User: This nanobody is designed against the ATP synthase epsilon chain from Eggerthellaceae. How does it sit on its target?

Target: MPKYRCVVAVPDRELYAGEVDYASIPGASGDYGVMSGHAGFVSMNRTGILSLWLDPQGAEKRQFLISGGVAQVIDDCLSVLPRFGIALDAIDAKAVETEAGKLREKIEQHAEAGSEADEAALQLDRDALAWCEEQLKAVRA

Starting nanobody: DVQLVESGGGLVQPGGSLRLSCAASESINPYDYMAWYRQGPGEQRELVAVIVSEKRKVYADSVKGRFTISRDNAKNMVYLLMSNLRPEDTAVYYCNRLEAEPWGQGTQVTVSS

In silico complex, binder last:
Amino acid sequence: MPKYRCVVAVPDRELYAGEVDYASIPGASGDYGVMSGHAGFVSMNRTGILSLWLDPQGAEKRQFLISGGVAQVIDDCLSVLPRFGIALDAIDAKAVETEAGKLREKIEQHAEAGSEADEAALQLDRDALAWCEEQLKAVRA
Amino acid sequence: DVQLVESGGGLVQPGGSLRLSCAASESINPYDYMAWYRQGPGEQRELVAVIVSEKRKVYADSVKGRFTISRDNAKNMVYLLMSNLRPEDTAVYYCNRLEAEPWGQGTQVTVSS
């Protein structure tokens, strides 16, 4: 099974770049696999585990929690571009709990502001909090 | 939430070009993926292009090399520049945040001799 190029990136930084044997991707229509020679596509991601196989048998893997965004195969190159993403082994539960606490307080302050609340900022904070909760679920499982 | 209005469609001959515009009613989150979709006659809506930044763009295989997505956050605008248009590109084109609802009215693109 030939290797192929894979890039994983969030909007502001790259999480992985290299060759892989296989990728398991959490797609909006269900999890799917990508091997070398896969037809070109664009697919939307759901929240779930992206697994990259660094050998043909999957004995060595890189795993990422991802949420949102898209995945694309073009010219035998897989690009996974989630809205949020982190390597599973990089999740710091203590830091994430602290950040979630700060976000909850900010969201409560928006509720107290009433009709004058900045709705765009509130949605950003809600999205960030949901991401923290997904990270905590992944670590505690 | 954020309202999005598509414009710039029209009738064009094969090989022609059009630029579609998508105007947002308020600031677009710079970390949100913005997308163009299209729906041809009797077909399901399909993803055409996605952007979050100039370094993070993807295109459907059928339009790669012919279409360019861009965004201007200062103007709350998303664009789709379509070149070398073909009859198969005939569709209503929609702009939205990726995976968001509801959909706007779209803008019709018709490629015909």
């Amino acid at each position: 099974m030939p290797k192929y190029r894979c890039v994983v990136a969030v909007p502001d930084r790259e999480l992985y770049a290299g060759e892989v044997d296989y990728a398991s991707i959490p797609g909006a229509s269900g999890d799917y696999g990508v091997m070398s020679g896969h037809a070109g596509f664009v697919s939307m991601n759901r929240t779930g585990i992206l697994s990259l196989w660094l050998d043909p048998q999957g004995a060595e893997k890189r795993q990422f929690l991802i949420s949102g965004g898209v995945a694309q195969v073009i010219d035998d190159c897989l690009s996974v571009l989630p809205r949020f993403g982190i390597a599973l082994d990089a999740i710091d539960a203590k830091a994430v709990e602290t950040e979630a606490g700060k976000l909850r307080e900010k969201i409560e302050q928006h509720a107290e502001a009433g009709s004058e609340a900045d709705e765009a900022a509130l949605q950003l904070d809600r999205d960030a909090l949901a991401w923290c909760e997904e990270q905590l679920k992944a670590v505690r499982a | 939430d954020v309202q999005l209005v598509e414009s710039g469609g029209g009738l064009v001959q094969p090989g022609g070009s059009l630029r579609l515009s998508c105007a947002a009613s308020e600031s677009i989150n710079p970390y949100d993926y913005m997308a163009w979709y299209r729906q041809g006659p009797g077909e399901q809506r399909e993803l055409v292009a996605v952007i979050v930044s100039e370094k993070r763009k993807v295109y459907a295989d059928s339009v790669k090399g012919r279409f360019t997505i861009s965004r201007d956050n200062a103007k709350n605008m998303v664009y789709l520049l379509m070149s070398n248009l073909r009859p198969e590109d005939t569709a209503v084109y929609y702009c939205n945040r990726l995976e968001a609802e509801p959909w706007g009215q779209g803008t019709q693109v018709t490629v015909s001799s």

Expert: All structures and binding outcomes here are computed, and nothing has been measured. Numbering runs sequentially along each chain, without an antibody scheme.

The nanobody covers a largely hydrophobic face of strands and loops. In CDR1, Y33 lies against target P11, G69, L81, P82 and R83, hydrogen bonding to the L81 and P82 backbone, while D32 forms a salt bridge with target R83. In CDR2, V52 and R56 meet target P11, and V58 meets target V42, V70 and Q72. In CDR3, L98 covers target M44, G69 and V70.

User: Round 1 tries N29L, D32E and L98F. What happens?

Expert: The trio is predicted to be very harmful. N29 originally touches target L124, D32 pairs with target R83, and L98 covers the patch around target M44. The mutant has no reliable placement, so no single cause emerges.

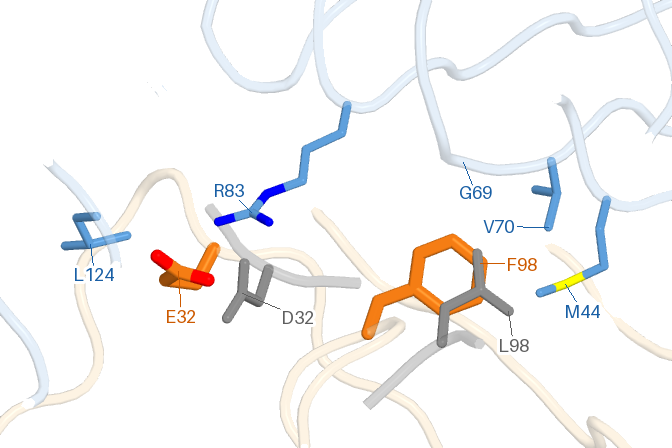
L98F and D32E near target M44, V70 and R83, with old side chains gray, new ones orange and target residues blue. These views use one predicted model apiece and draw its polar contacts as dashes; only those that persist from model to model count as bonds in the text.

User: What about L98I alone?

Expert: Predicted affinity falls sharply. Isoleucine keeps target M44 but loses G69 and V70. It is as hydrophobic as leucine but branches nearer the backbone, so shape probably matters here.

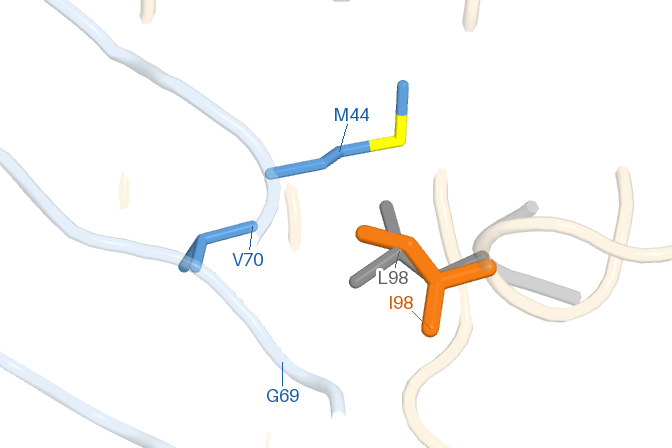
L98I with target M44, G69 and V70.

User: And Y33T?

Expert: It is predicted to bind far worse. Threonine only grazes target G69 and R83, giving up the ring's broad contact and hydrogen bonds. It is probably too small and polar, and a new contact between binder R56 and target L81 does not compensate.

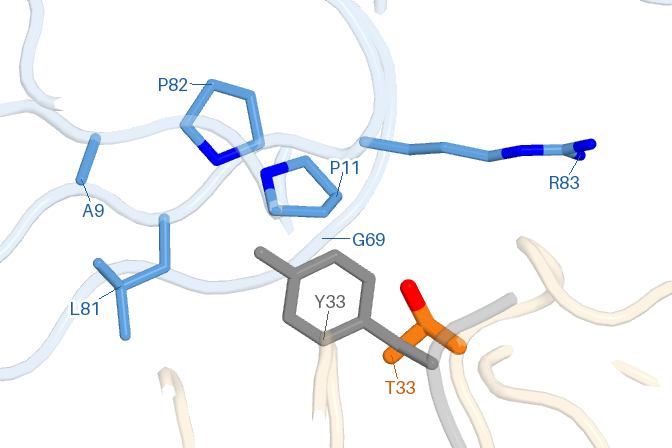
Y33T with target P11, L81, P82 and R83.

User: Next come R56Q, L98I and E99S.

Expert: They are predicted to be strongly deleterious. R56 starts against target A9 and P11, and L98 and E99 against target M44, but the mutant cannot be placed with confidence. L98I fares badly alone, so this says little about the other two.

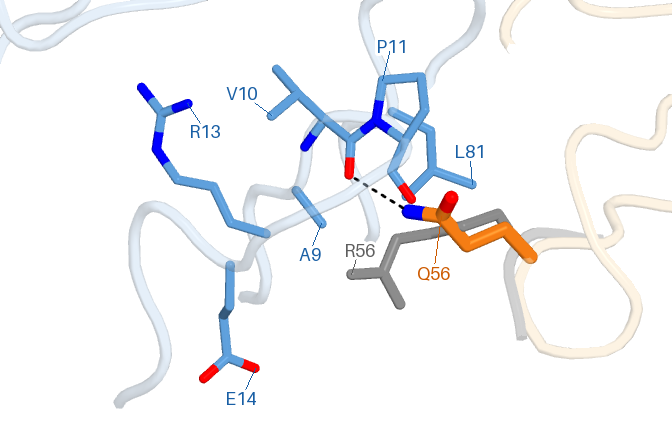
R56Q with target A9, V10, P11 and E14.

User: How does Y33L fare?

Expert: It is predicted to be helpful and becomes the current lead. Leucine keeps target P11 and R83 but gives up tyrosine's other contacts, and binder Y31 and R56 lose hydrogen bonds too. In exchange, binder V52 and R56 reach target L81, and R56 forms a salt bridge with target E14. A smaller, still hydrophobic side chain may let CDR2 settle more favorably.

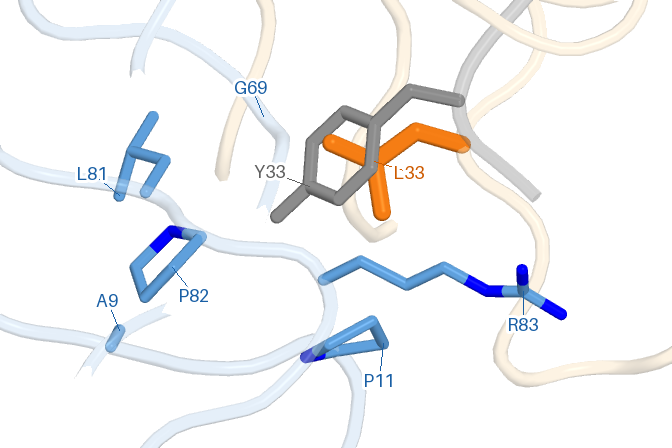
Y33L with target P11, L81, P82 and R83.

User: What do L33Y, V58I and R97E do to that lead?

Expert: Predicted affinity drops steeply. Tyrosine regains its hydrogen bonds, I58 adds target L81, and E97 removes a positive charge near target R83. However, binder V52 loses target L81 and the R56 bridge to target E14 disappears. Those losses may outweigh the gains, though the mutations cannot be separated.

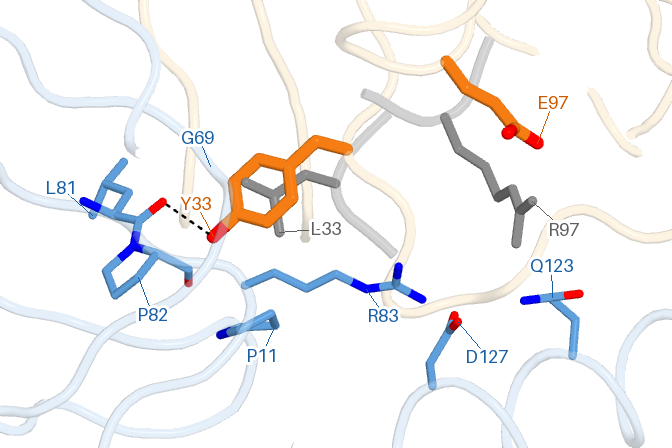
L33Y and R97E with target L81, P82, R83 and D127.

User: What about V52T?

Expert: This is predicted to be very harmful. Valine rests against target P11 and L81, whereas threonine only brushes P11. The two are similar in size, which suggests that a hydroxyl is unwelcome in this nonpolar spot.

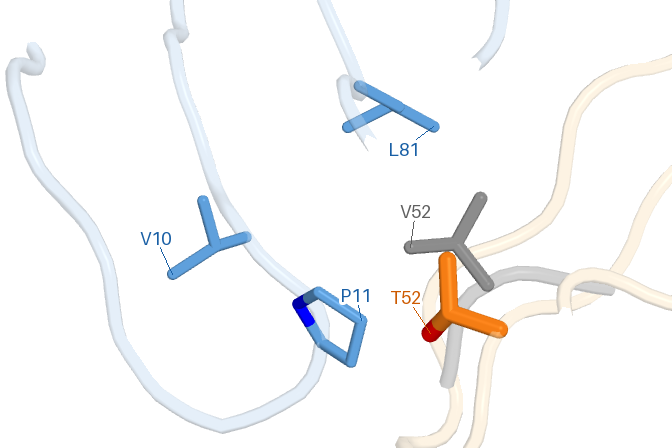
V52T with target V10, P11 and L81.

User: And E99W?

Expert: The design is predicted to bind much worse. Glutamate lightly touches target M44, N45, G68 and G69, while tryptophan leaves no dependable binding arrangement. Its bulk or the lost charge could be responsible.

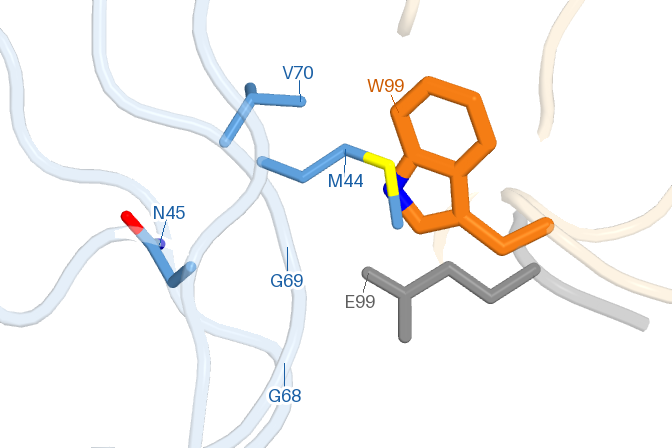
E99W with target M44, N45, G68 and G69.

User: Round 9 combines N29A, L33P and S53N.

Expert: The combination is predicted to be strongly deleterious. In the lead, N29 meets target L124, L33 meets target P11 and R83, and S53 grazes P11. The mutant's position is uncertain. Proline may distort CDR1, but it is not tested alone.

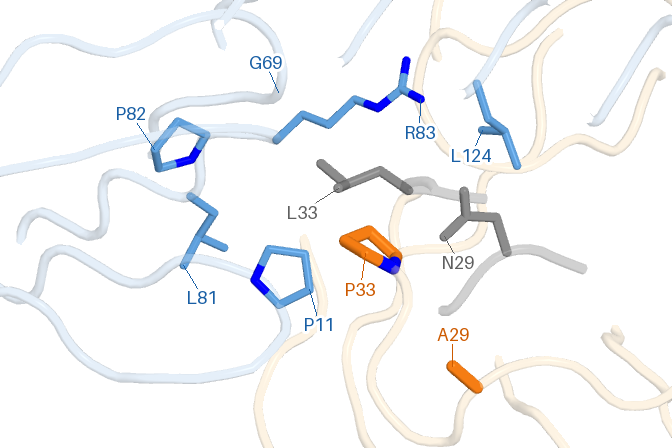
L33P and N29A with target P11, R83 and L124.

User: What of N29G, L33Y and E99D?

Expert: Predicted affinity falls a long way. G29 loses target L124, and D99 only skims target M44. Tyrosine restores its hydrogen bonds, but binder V52 and R56 both lose target L81. As in round 6, tyrosine's return accompanies reduced CDR2 contact, though its share of the outcome is unclear.

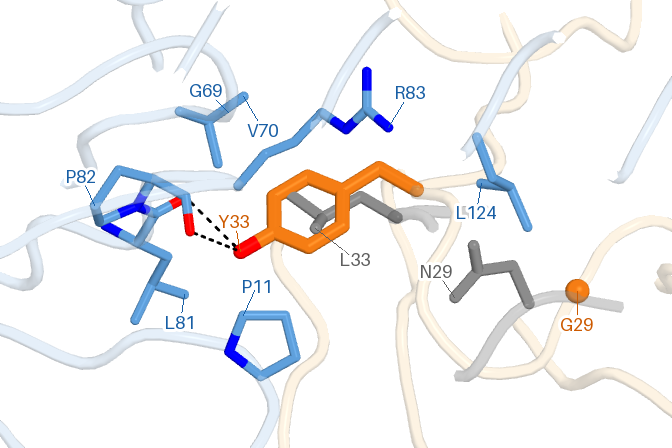
L33Y and N29G with target L81, P82, R83 and L124.

User: Next are P30L, L33F and V58A.

Expert: Together they are predicted to be beneficial, and all three enter the current lead. L30 reaches target L124 on a helix, where proline makes no lasting contact. F33 spreads over target P11, G69, L81, P82 and R83. A58 keeps only target Q72, but framework L47 and D61 now meet target V42 and G40. Binder D32 trades its salt bridge for contact with target P11. Broader hydrophobic coverage may explain the gain, with no one mutation earning the credit.

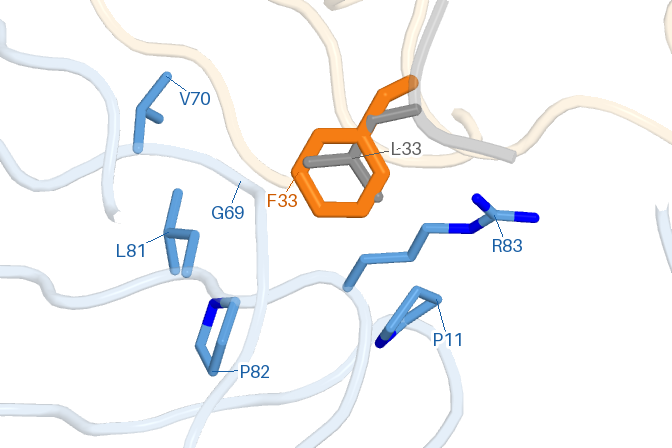
L33F with target P11, G69, L81, P82 and R83.

User: How does L98I do in this setting?

Expert: It is predicted to bind worse. Isoleucine holds target M44 and G69 but again misses V70. Binder L47 and E99 also lose target M44, and R56 loses its salt bridge. A second background thus supports a preference for leucine's shape.

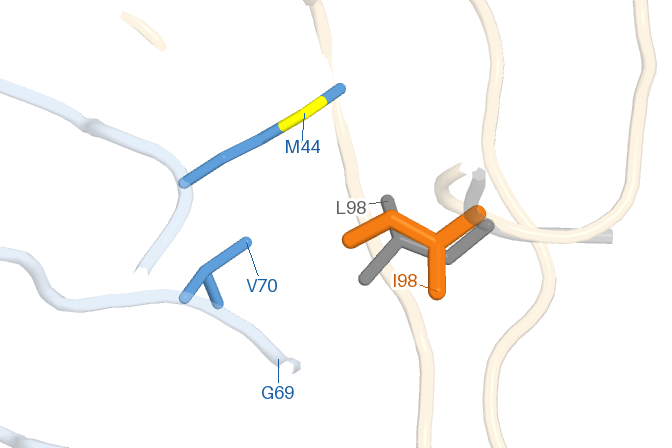
L98I with target M44, G69 and V70.

User: And D32Q, F33L and L98V?

Expert: They are predicted to be very harmful. Q32 moves from target P11 to L124, while binder L30 shifts from L124 to P11 and D12. L33 keeps only target R83, and V98 loses target V70 and scarcely reaches M44 and G69. Shrinking two central hydrophobic side chains together plausibly loosens the fit.

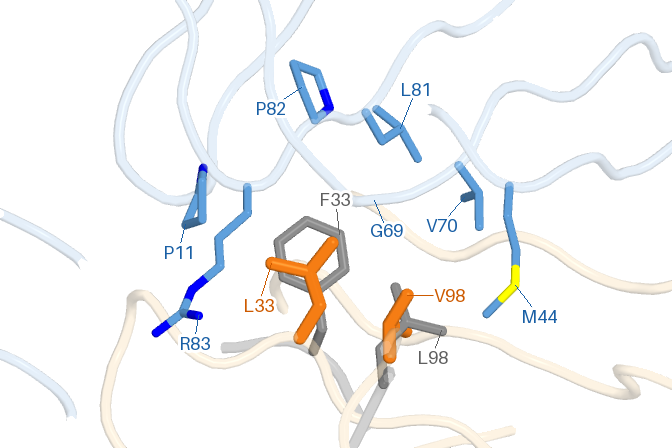
F33L and L98V with target M44, V70, L81 and R83.

User: What happens with F33V, R56W and Y59Q?

Expert: Predicted affinity falls. V33 retains only target R83. W56 keeps target A9 and L81 and adds V7, but cannot form the salt bridge with E14. Q59 preserves the backbone hydrogen bond to target Q72, so the changes at 33 and 56 are likelier causes.

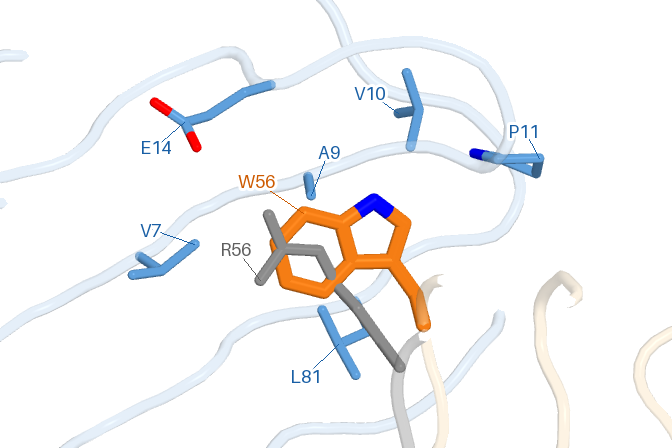
R56W with target V7, A9, E14 and L81.

User: What about L30P, F33Y and R56Y?

Expert: This set is predicted to be deleterious. P30 loses target L124, and Y56 keeps target A9 and L81 without the E14 bridge. Y33 recovers its hydrogen bonds and binder D32 pairs with target R83 again, but these polar gains apparently do not make up the difference.

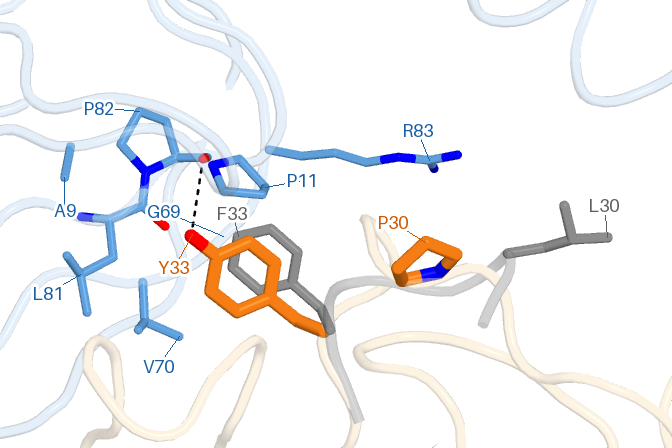
F33Y and L30P with target P11, L81, P82 and R83.

User: Round 16 tries N29S, K57R and E99D.

Expert: The design is predicted to bind better and becomes the current lead. Position 29 has no stable target contact before or after, 57 still brushes target Q72, and 99 still meets target M44. Binder F33 loses target P11. The contacts do not explain this gain.

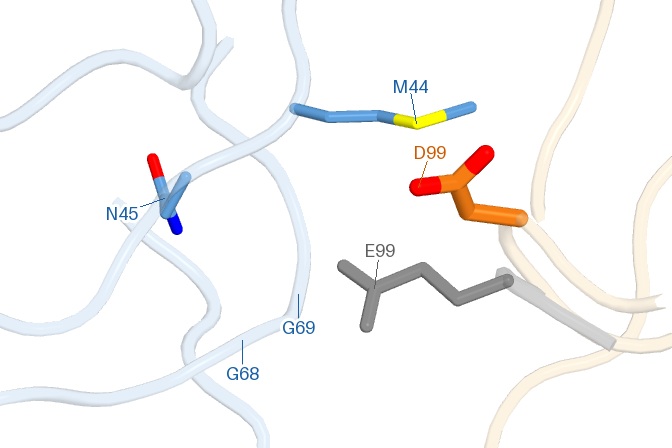
E99D with target M44, N45, G68 and G69.

User: And V50L, Y59H and D99A?

Expert: Predicted affinity falls sharply. In the lead, V50 touches target V70, Y59 hydrogen bonds through its backbone to target Q72, and D99 meets target M44. The mutant yields no trustworthy complex, leaving the cause unresolved.

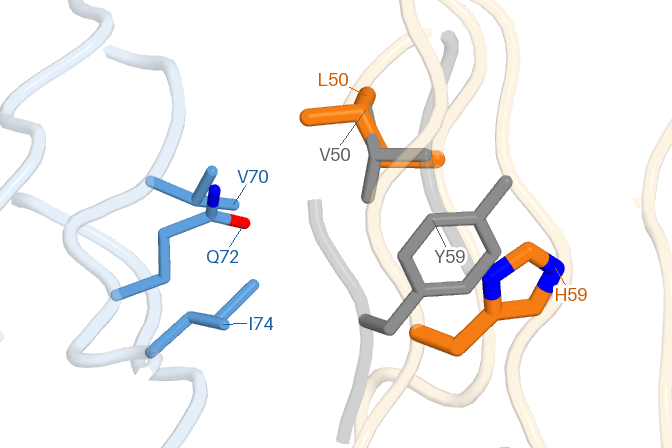
Y59H and V50L with target V70, Q72 and I74.

User: Which design is best overall?

Expert: The round 16 design, which carries N29S, P30L, Y33F, K57R, V58A and E99D relative to the start. It is predicted to bind far better than the original, with a confidently modelled interface.

Final nanobody: DVQLVESGGGLVQPGGSLRLSCAASESISLYDFMAWYRQGPGEQRELVAVIVSEKRRAYADSVKGRFTISRDNAKNMVYLLMSNLRPEDTAVYYCNRLDAEPWGQGTQVTVSS

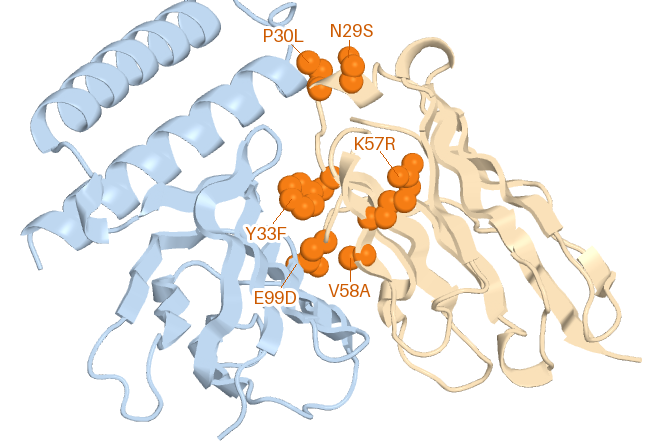
The final complex, with the target pale blue, the binder pale orange and side chains that differ from the start as orange spheres.

User: What does this target want from a binder?

Expert: The predictions favor well-fitted hydrophobic side chains at the center. Single mutations give the clearest evidence: leucine at binder 98 over target M44, G69 and V70, valine at 52 against target P11, and a sizeable nonpolar residue at 33 near target L81, P82 and R83. There, leucine outranks tyrosine despite its hydrogen bonds, and the best design uses phenylalanine.

With less certainty, since these change only in groups, they favor leucine at binder 30 against target L124 and arginine at 56, which both lies along target A9 and L81 and pairs with E14. The best design also keeps an acidic residue at 99 beside target M44. Binder V50 meets target V70, A58 and Y59 meet target Q72, and framework K64 pairs with target D75.

The predictions argue against isoleucine at binder 98, threonine at 33 or 52, and tryptophan at 99, and more tentatively against any replacement at 56 that gives up the positive charge.